Nanobody variants against FMN-dependent NADH:quinone oxidoreductase

The target was an FMN-dependent NADH:quinone oxidoreductase from the PVC group.

Target sequence: MNVLRVIANPKPVEQSASLKIEAAFMAALQQKHPDAQVTTINVFQDDVPQLDALLLPAFFGAPPANAEIERRRDRQRELLAMFLAADLVVIASPVWNFNGPPQLKAFIDAIMVAGKTFKYTANGPIGLVPEKKVVVCYASGMLYDHGQPPQQTLTPMLTTQLGFMGITNVTLIGAQGQGAGREKAAATLAAAIEKAQAAAAQF

Starting nanobody, numbered sequentially along the chain: QLQLVESGGGLVQAGGSMRLSCAASGSIAANAMGWHRQAPGKQRELVAAILDDDTSYDDSVKGRFTISRDNTKNTVYLQMNSLKVEDTAVYYCARLPPRPFGLTYWGQGTQVTVSS

In silico complex, binder last:
């Protein structure tokens, strides 16, 4: 089993609920699958090129204007190859201002590619990677979704983008309201950790 | 800016054959290419698409139409066999975007008229 970890939180694990949830999932998964091949992308520490005016033409298939643009395009192709090689992708992300970090979006931009993760058909685009599985470990200080229609856009955004590529096996494990007092935050996190451990038994 | 120029359209009797060509002003090797058609009073629809060796066809033309490409000539072809009156339309060549939010580049179109 090939596992890709996408770490989209810049904090150390001891300071991040989303990273604690992801660590609990990974520990349980690796106990069940001790031979799993794990690759990690940290979108804050690793090279994950952001689109800008210089990269955008190459992103759309134009020849790179220079060696630096070529390097950035080639790095996006490497990120795509890591994603394509994975059977399971595990994303750890905070909710910042209703969504995820922009660095997570830069990773998503690298992997939505015609002929690789989707293709054109006469009946519209279809996804090419329906066998992939995704787990999203997320957390927020604010409670966005308790008893209400979703008011954060991280998980709807990811579900939409993954669905476009054909991925419907998406497990969402969240601990919202981490700023709502120490005892309640700890209980919510503990419940998310238990969910993560139980979810790992399904892979 | 990439330019696409279609040729080969015209009048043909039902049951006949016709080949459309699309010459691109630049490389198309890394791009998905498509043929679309727009019949009078209808929306433009994708008829055939090609990327590398992978092809896709609308059900109404499957088995009758074949899309192909020659990357050394930057040219895309549509071979149309067993033509029907319902195939009457303006046919457009397109460069489909390599990413979901990119731009489609369109040719100016060529008229195909199938008479009974």

All structures and binding outcomes described here were computed, not measured.

1. The first variant carried R99L in the binder's CDR3. Arg99 lay against target Phe59, Phe60 and Val113 and hydrogen-bonded to the backbone of Phe59, Asp109 and Ala110. The replacement was expected to weaken the complex, so the starting design remained the current lead. No reliable pose emerged, but a leucine side chain cannot donate hydrogen bonds, which probably mattered.

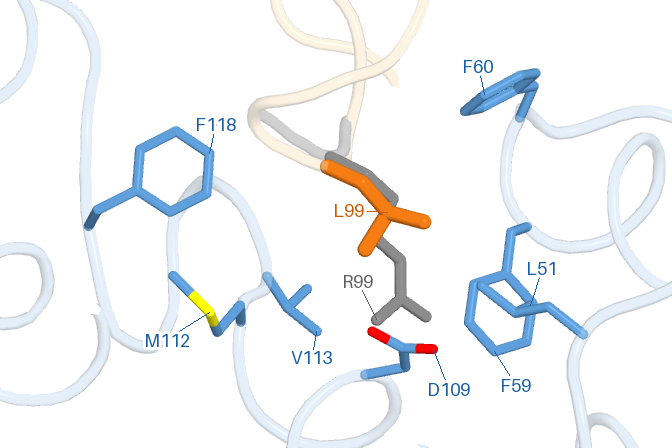
R99L, with the old side chain gray, the new one orange and target residues, including Phe59, Phe60 and Asp109, blue. Throughout, dashed lines are the polar contacts of just the one model drawn; the text goes by what most predictions agree on, which may be fewer bonds.

2. S56D changed a CDR2 serine that rested against target Thr121. After this replacement, the binder was predicted to hold on more tightly, and the variant became the current lead. Asp56 kept that contact and added a hydrogen bond to the backbone of target Ala122. A carboxylate is a good acceptor for a backbone amide, and this apparently outweighed the loss of binder Arg99's bond to target Ala110.

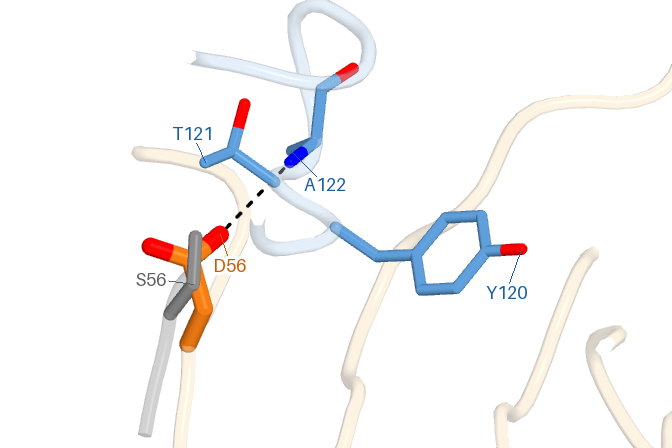
S56D beside target Tyr120, Thr121 and Ala122.

3. R99F put an aromatic ring in place of the arginine, which now touched target Phe59, Phe60 and Val113 and bonded to the Asp109 backbone. The computed effect on binding was unfavorable, and Arg99 stayed. Phe99 settled among target Leu51, Leu56, Phe59 and Phe60, while binder Pro98 lost its backbone bond to target Ala114. Hydrophobic packing seemed a poor substitute for polar anchoring.

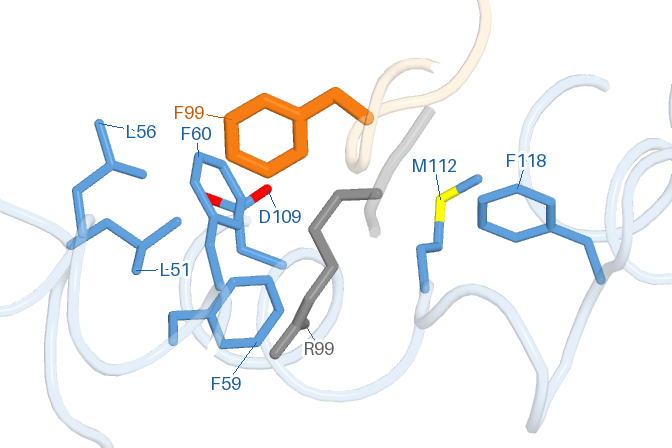
R99F among target Leu51, Leu56, Phe59, Phe60 and Asp109.

4. R99L came up again, now alongside Asp56, removing the same arginine from target Phe59, Phe60, Val113 and Asp109. It hurt predicted binding and was dropped. The variant could not be placed with confidence, though the result again suggested a need for arginine's reach and hydrogen bonds.

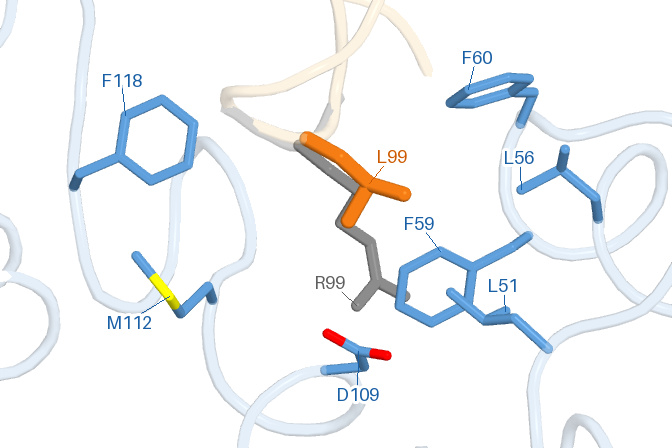
R99L near target Leu56, Phe59, Phe60 and Asp109.

5. D54R reversed the charge of a CDR2 aspartate that formed a salt bridge with target Lys119. This was expected to weaken the complex greatly, and the current lead stood. There was no dependable pose, but the likely cause was the exchange of an attractive pair for two neighboring positive charges.

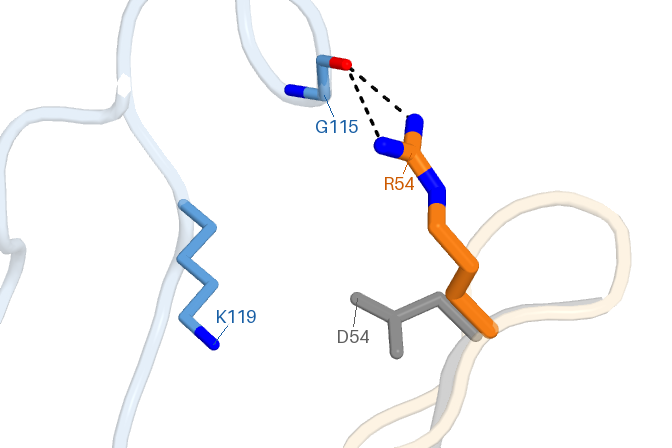
D54R with target Gly115 and Lys119.

6. D56I replaced the CDR2 aspartate that touched target Thr121 and bonded to the Ala122 backbone. The modelled binder then held on far more loosely than the current lead, so Asp56 was retained. Its placement was uncertain. Unlike serine or aspartate, isoleucine is bulky and nonpolar, presumably a poor match for exposed backbone.

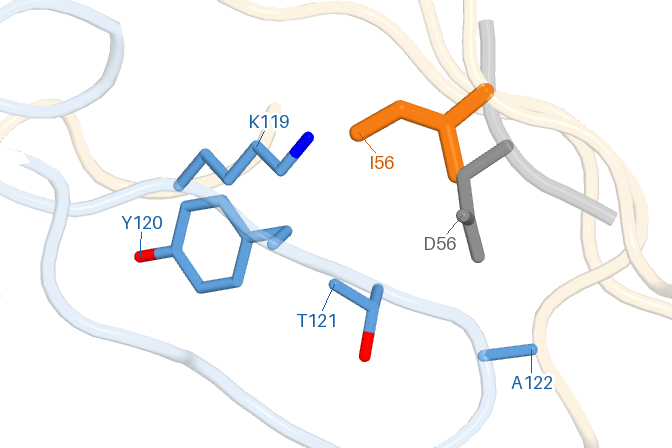
D56I alongside target Lys119, Tyr120, Thr121 and Ala122.

7. L96I swapped a CDR3 leucine lying against target Tyr120 for its isomer. The prediction was strongly unfavorable, and Leu96 stayed. No trustworthy structure was available to explain it. Moving the branch closer to the backbone may have spoiled the fit against the ring or altered the loop's shape.

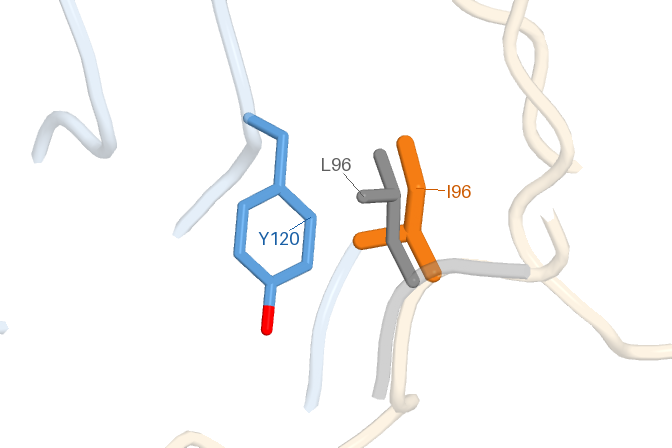
L96I next to target Tyr120.

8. Next came P97K, at a CDR3 proline that leaned on target Tyr120 and hydrogen-bonded to it through its own backbone. It hurt predicted binding badly and was set aside. The pose was unresolved, but a flexible lysine plausibly loosened a turn that proline had held in position for both interactions.

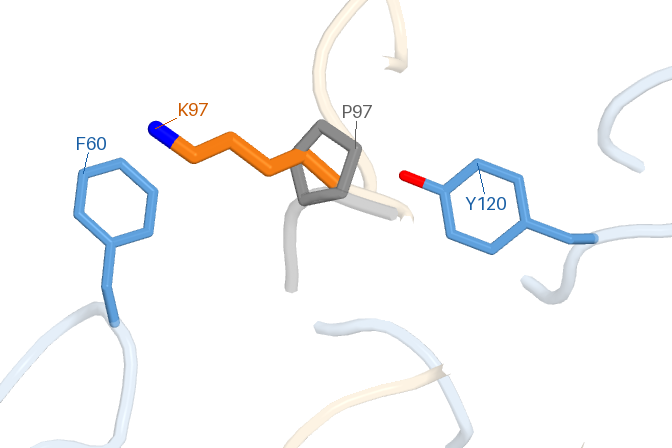
P97K laid onto the earlier design's pose, with target Phe60 and Tyr120.

9. P98L altered the neighboring proline, which touched target Phe60 and shared a backbone-to-backbone hydrogen bond with Ala114. The complex was expected to be about as stable as before, and the current lead kept Pro98. Leu98 preserved both interactions, suggesting that this position needed its backbone and some nonpolar surface more than the proline ring itself.

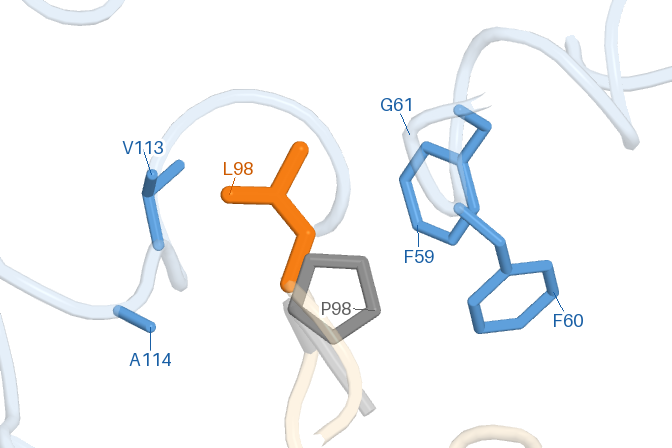
P98L near target Phe59, Phe60, Val113 and Ala114.

10. A32L enlarged a CDR1 alanine that sat against target Tyr120. With leucine there, the predicted hold was much looser, and the variant was discarded. It gave no convincing pose, although crowding beside the tyrosine was a reasonable suspicion.

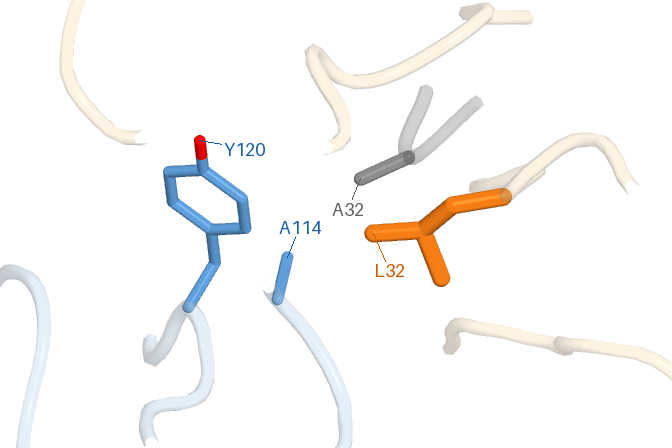
A32L beside target Ala114 and Tyr120.

11. N31S shortened a CDR1 asparagine that, in the current lead, hydrogen-bonded to the backbone of target Phe60. The computed effect was neutral, and Asn31 was kept. Ser31 made no lasting contact with the target, so that bond probably contributed little.

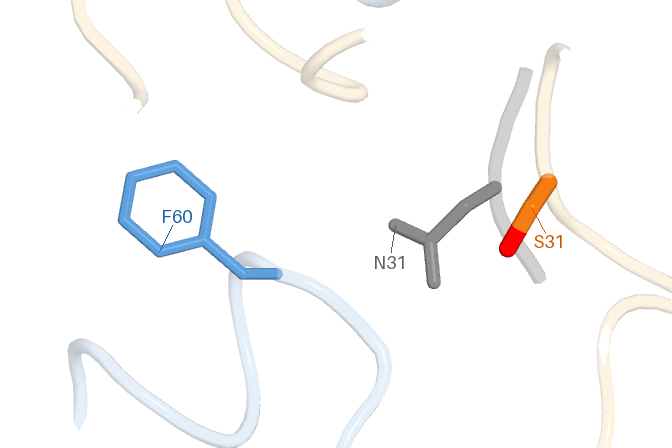
N31S with target Phe60.

12. L103E introduced a charge at a CDR3 leucine that had no consistent contact with the target. It helped predicted binding and joined Asp56 in the current lead. Glu103 had no regular target partner either. Elsewhere, binder Arg99 gained a bond to the target Phe59 backbone, and binder Phe101 lost contact with target Leu56. The contacts did not settle the cause, which may have been an indirect effect on the loop.

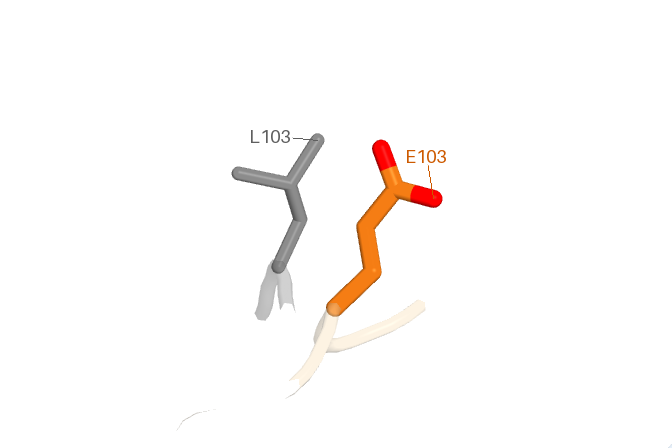
L103E, with no target residue close enough to be drawn.

13. A32M placed a long, flexible side chain where the CDR1 alanine met target Tyr120. It was expected to weaken the complex and was not carried forward. Met32 reached target Ala114 as well as Tyr120, and the backbone of binder Arg99 gained a bond to that tyrosine. The added contacts did not explain the decline. Perhaps space was tight, and methionine adapted better than branched leucine had.

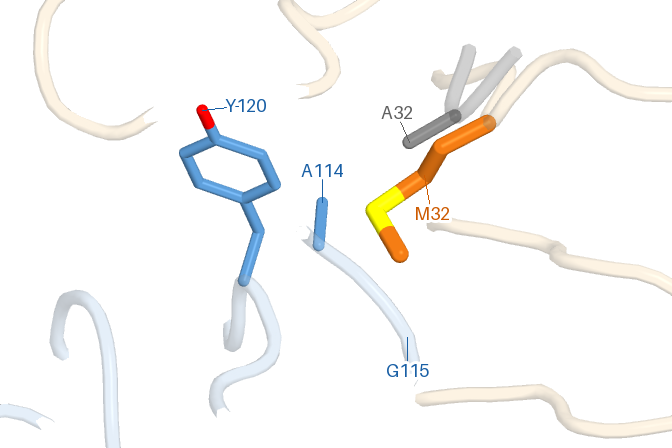
A32M near target Ala114, Gly115 and Tyr120.

14. P100M replaced the CDR3 proline nestled against target Met112, Phe118 and Phe164. Afterward the binder was predicted to hold on far more loosely, so Pro100 remained. Met100 touched both phenylalanines but not Met112, and binder Arg99 lost its bond to target Phe59. The compact proline probably both fitted this hydrophobic patch and positioned its neighbor.

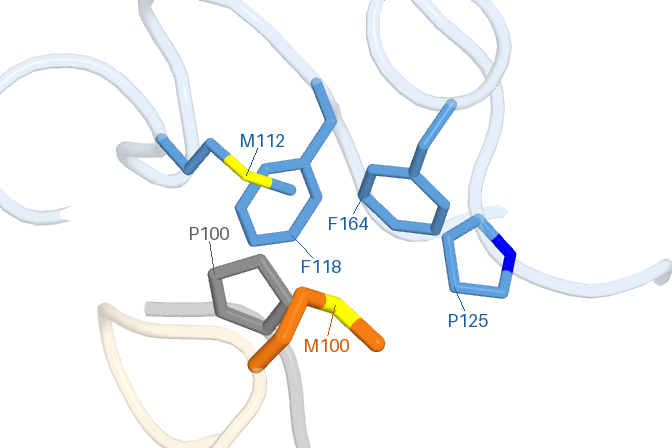
P100M among target Met112, Phe118, Pro125 and Phe164.

15. A32T gave the alanine facing target Tyr120 an extra methyl and a hydroxyl. The computed effect was favorable, and Thr32 entered the current lead. It still contacted Tyr120, with no new hydrogen bond to the target. A modest increase in volume may have improved packing where leucine and methionine were too large.

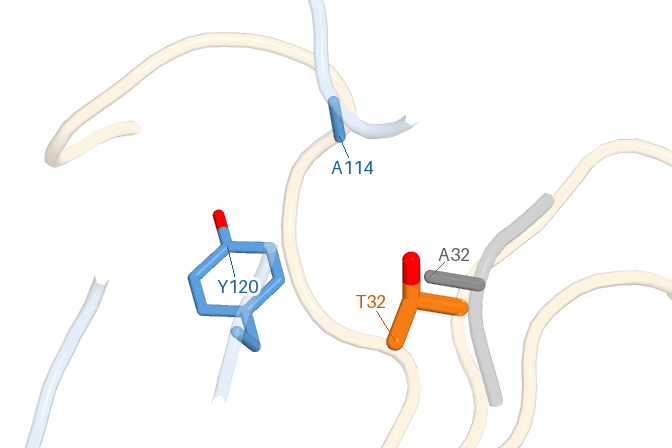
A32T beside target Ala114 and Tyr120.

16. Then came F101G, removing a CDR3 ring that at this stage rested on target Phe164. It helped predicted binding, and the variant became the current lead. Gly101 only grazed target Phe60, so direct contacts could not account for the gain. Less bulk or greater backbone freedom may have let the preceding residues sit more comfortably.

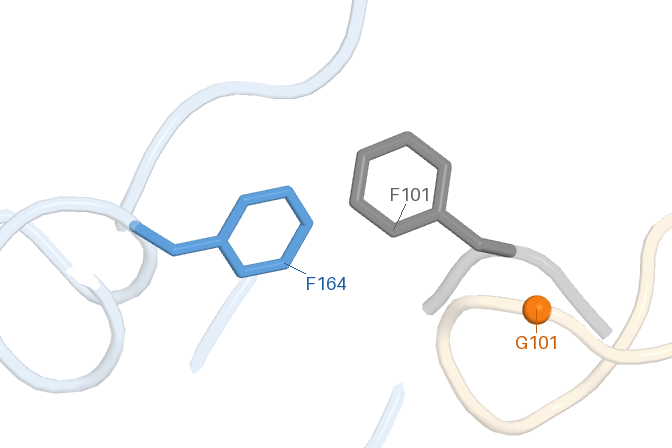
F101G with target Phe164.

17. G102I added a branched side chain to a CDR3 glycine that just brushed target Phe60. The complex was expected to weaken, and Gly102 was retained. Ile102 made fuller contact with Phe60, but binder Arg99 lost its packing there and its bonds to the target Phe59 and Ala110 backbone, gaining one to Met112. Disturbing that arginine likely cost more than the new contacts returned.

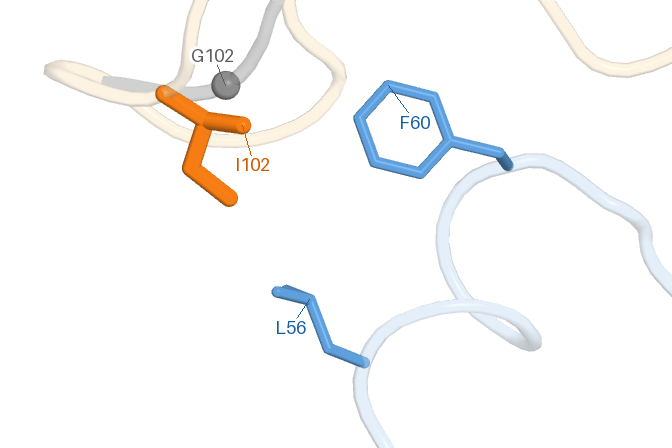
G102I near target Leu56 and Phe60.

The best design was variant 16, carrying A32T, S56D, F101G and L103E. It was predicted to bind far better than the starting design, with a confidently modelled interface.

Final sequence: QLQLVESGGGLVQAGGSMRLSCAASGSIAANTMGWHRQAPGKQRELVAAILDDDTDYDDSVKGRFTISRDNTKNTVYLQMNSLKVEDTAVYYCARLPPRPGGETYWGQGTQVTVSS

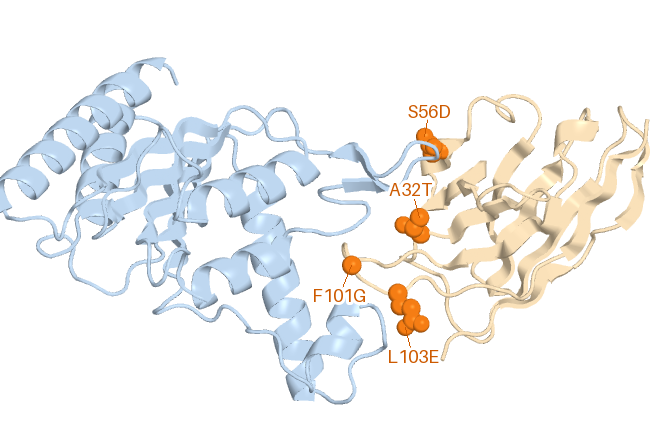
The whole final complex, with the target pale blue, the binder pale orange and side chains that differ from the start as orange spheres.

The predictions favored an interface carried by binder residues 96 to 100 of CDR3. Target Tyr120 was best met by Leu96 and Pro97, and the patch of target Met112, Phe118 and Phe164 by a compact Pro100. Binder Arg99 combined packing against target Phe59 and Phe60 with hydrogen bonds to the target backbone, which neither hydrophobic replacement could offer. Binder position 98 accepted proline or leucine, both keeping the backbone bond to target Ala114.

Around that core, the predictions favored a small side chain at binder position 32, preferably threonine, and aspartates at 54 and 56, facing target Lys119 and the Ala122 backbone respectively. They also preferred glycines at binder positions 101 and 102 and glutamate at 103, probably for indirect reasons. They argued against large side chains at 32, positive charge at 54, hydrophobic replacements at 56 or 99, isoleucine at 96 or 102, and long, flexible residues in place of Pro97 or Pro100.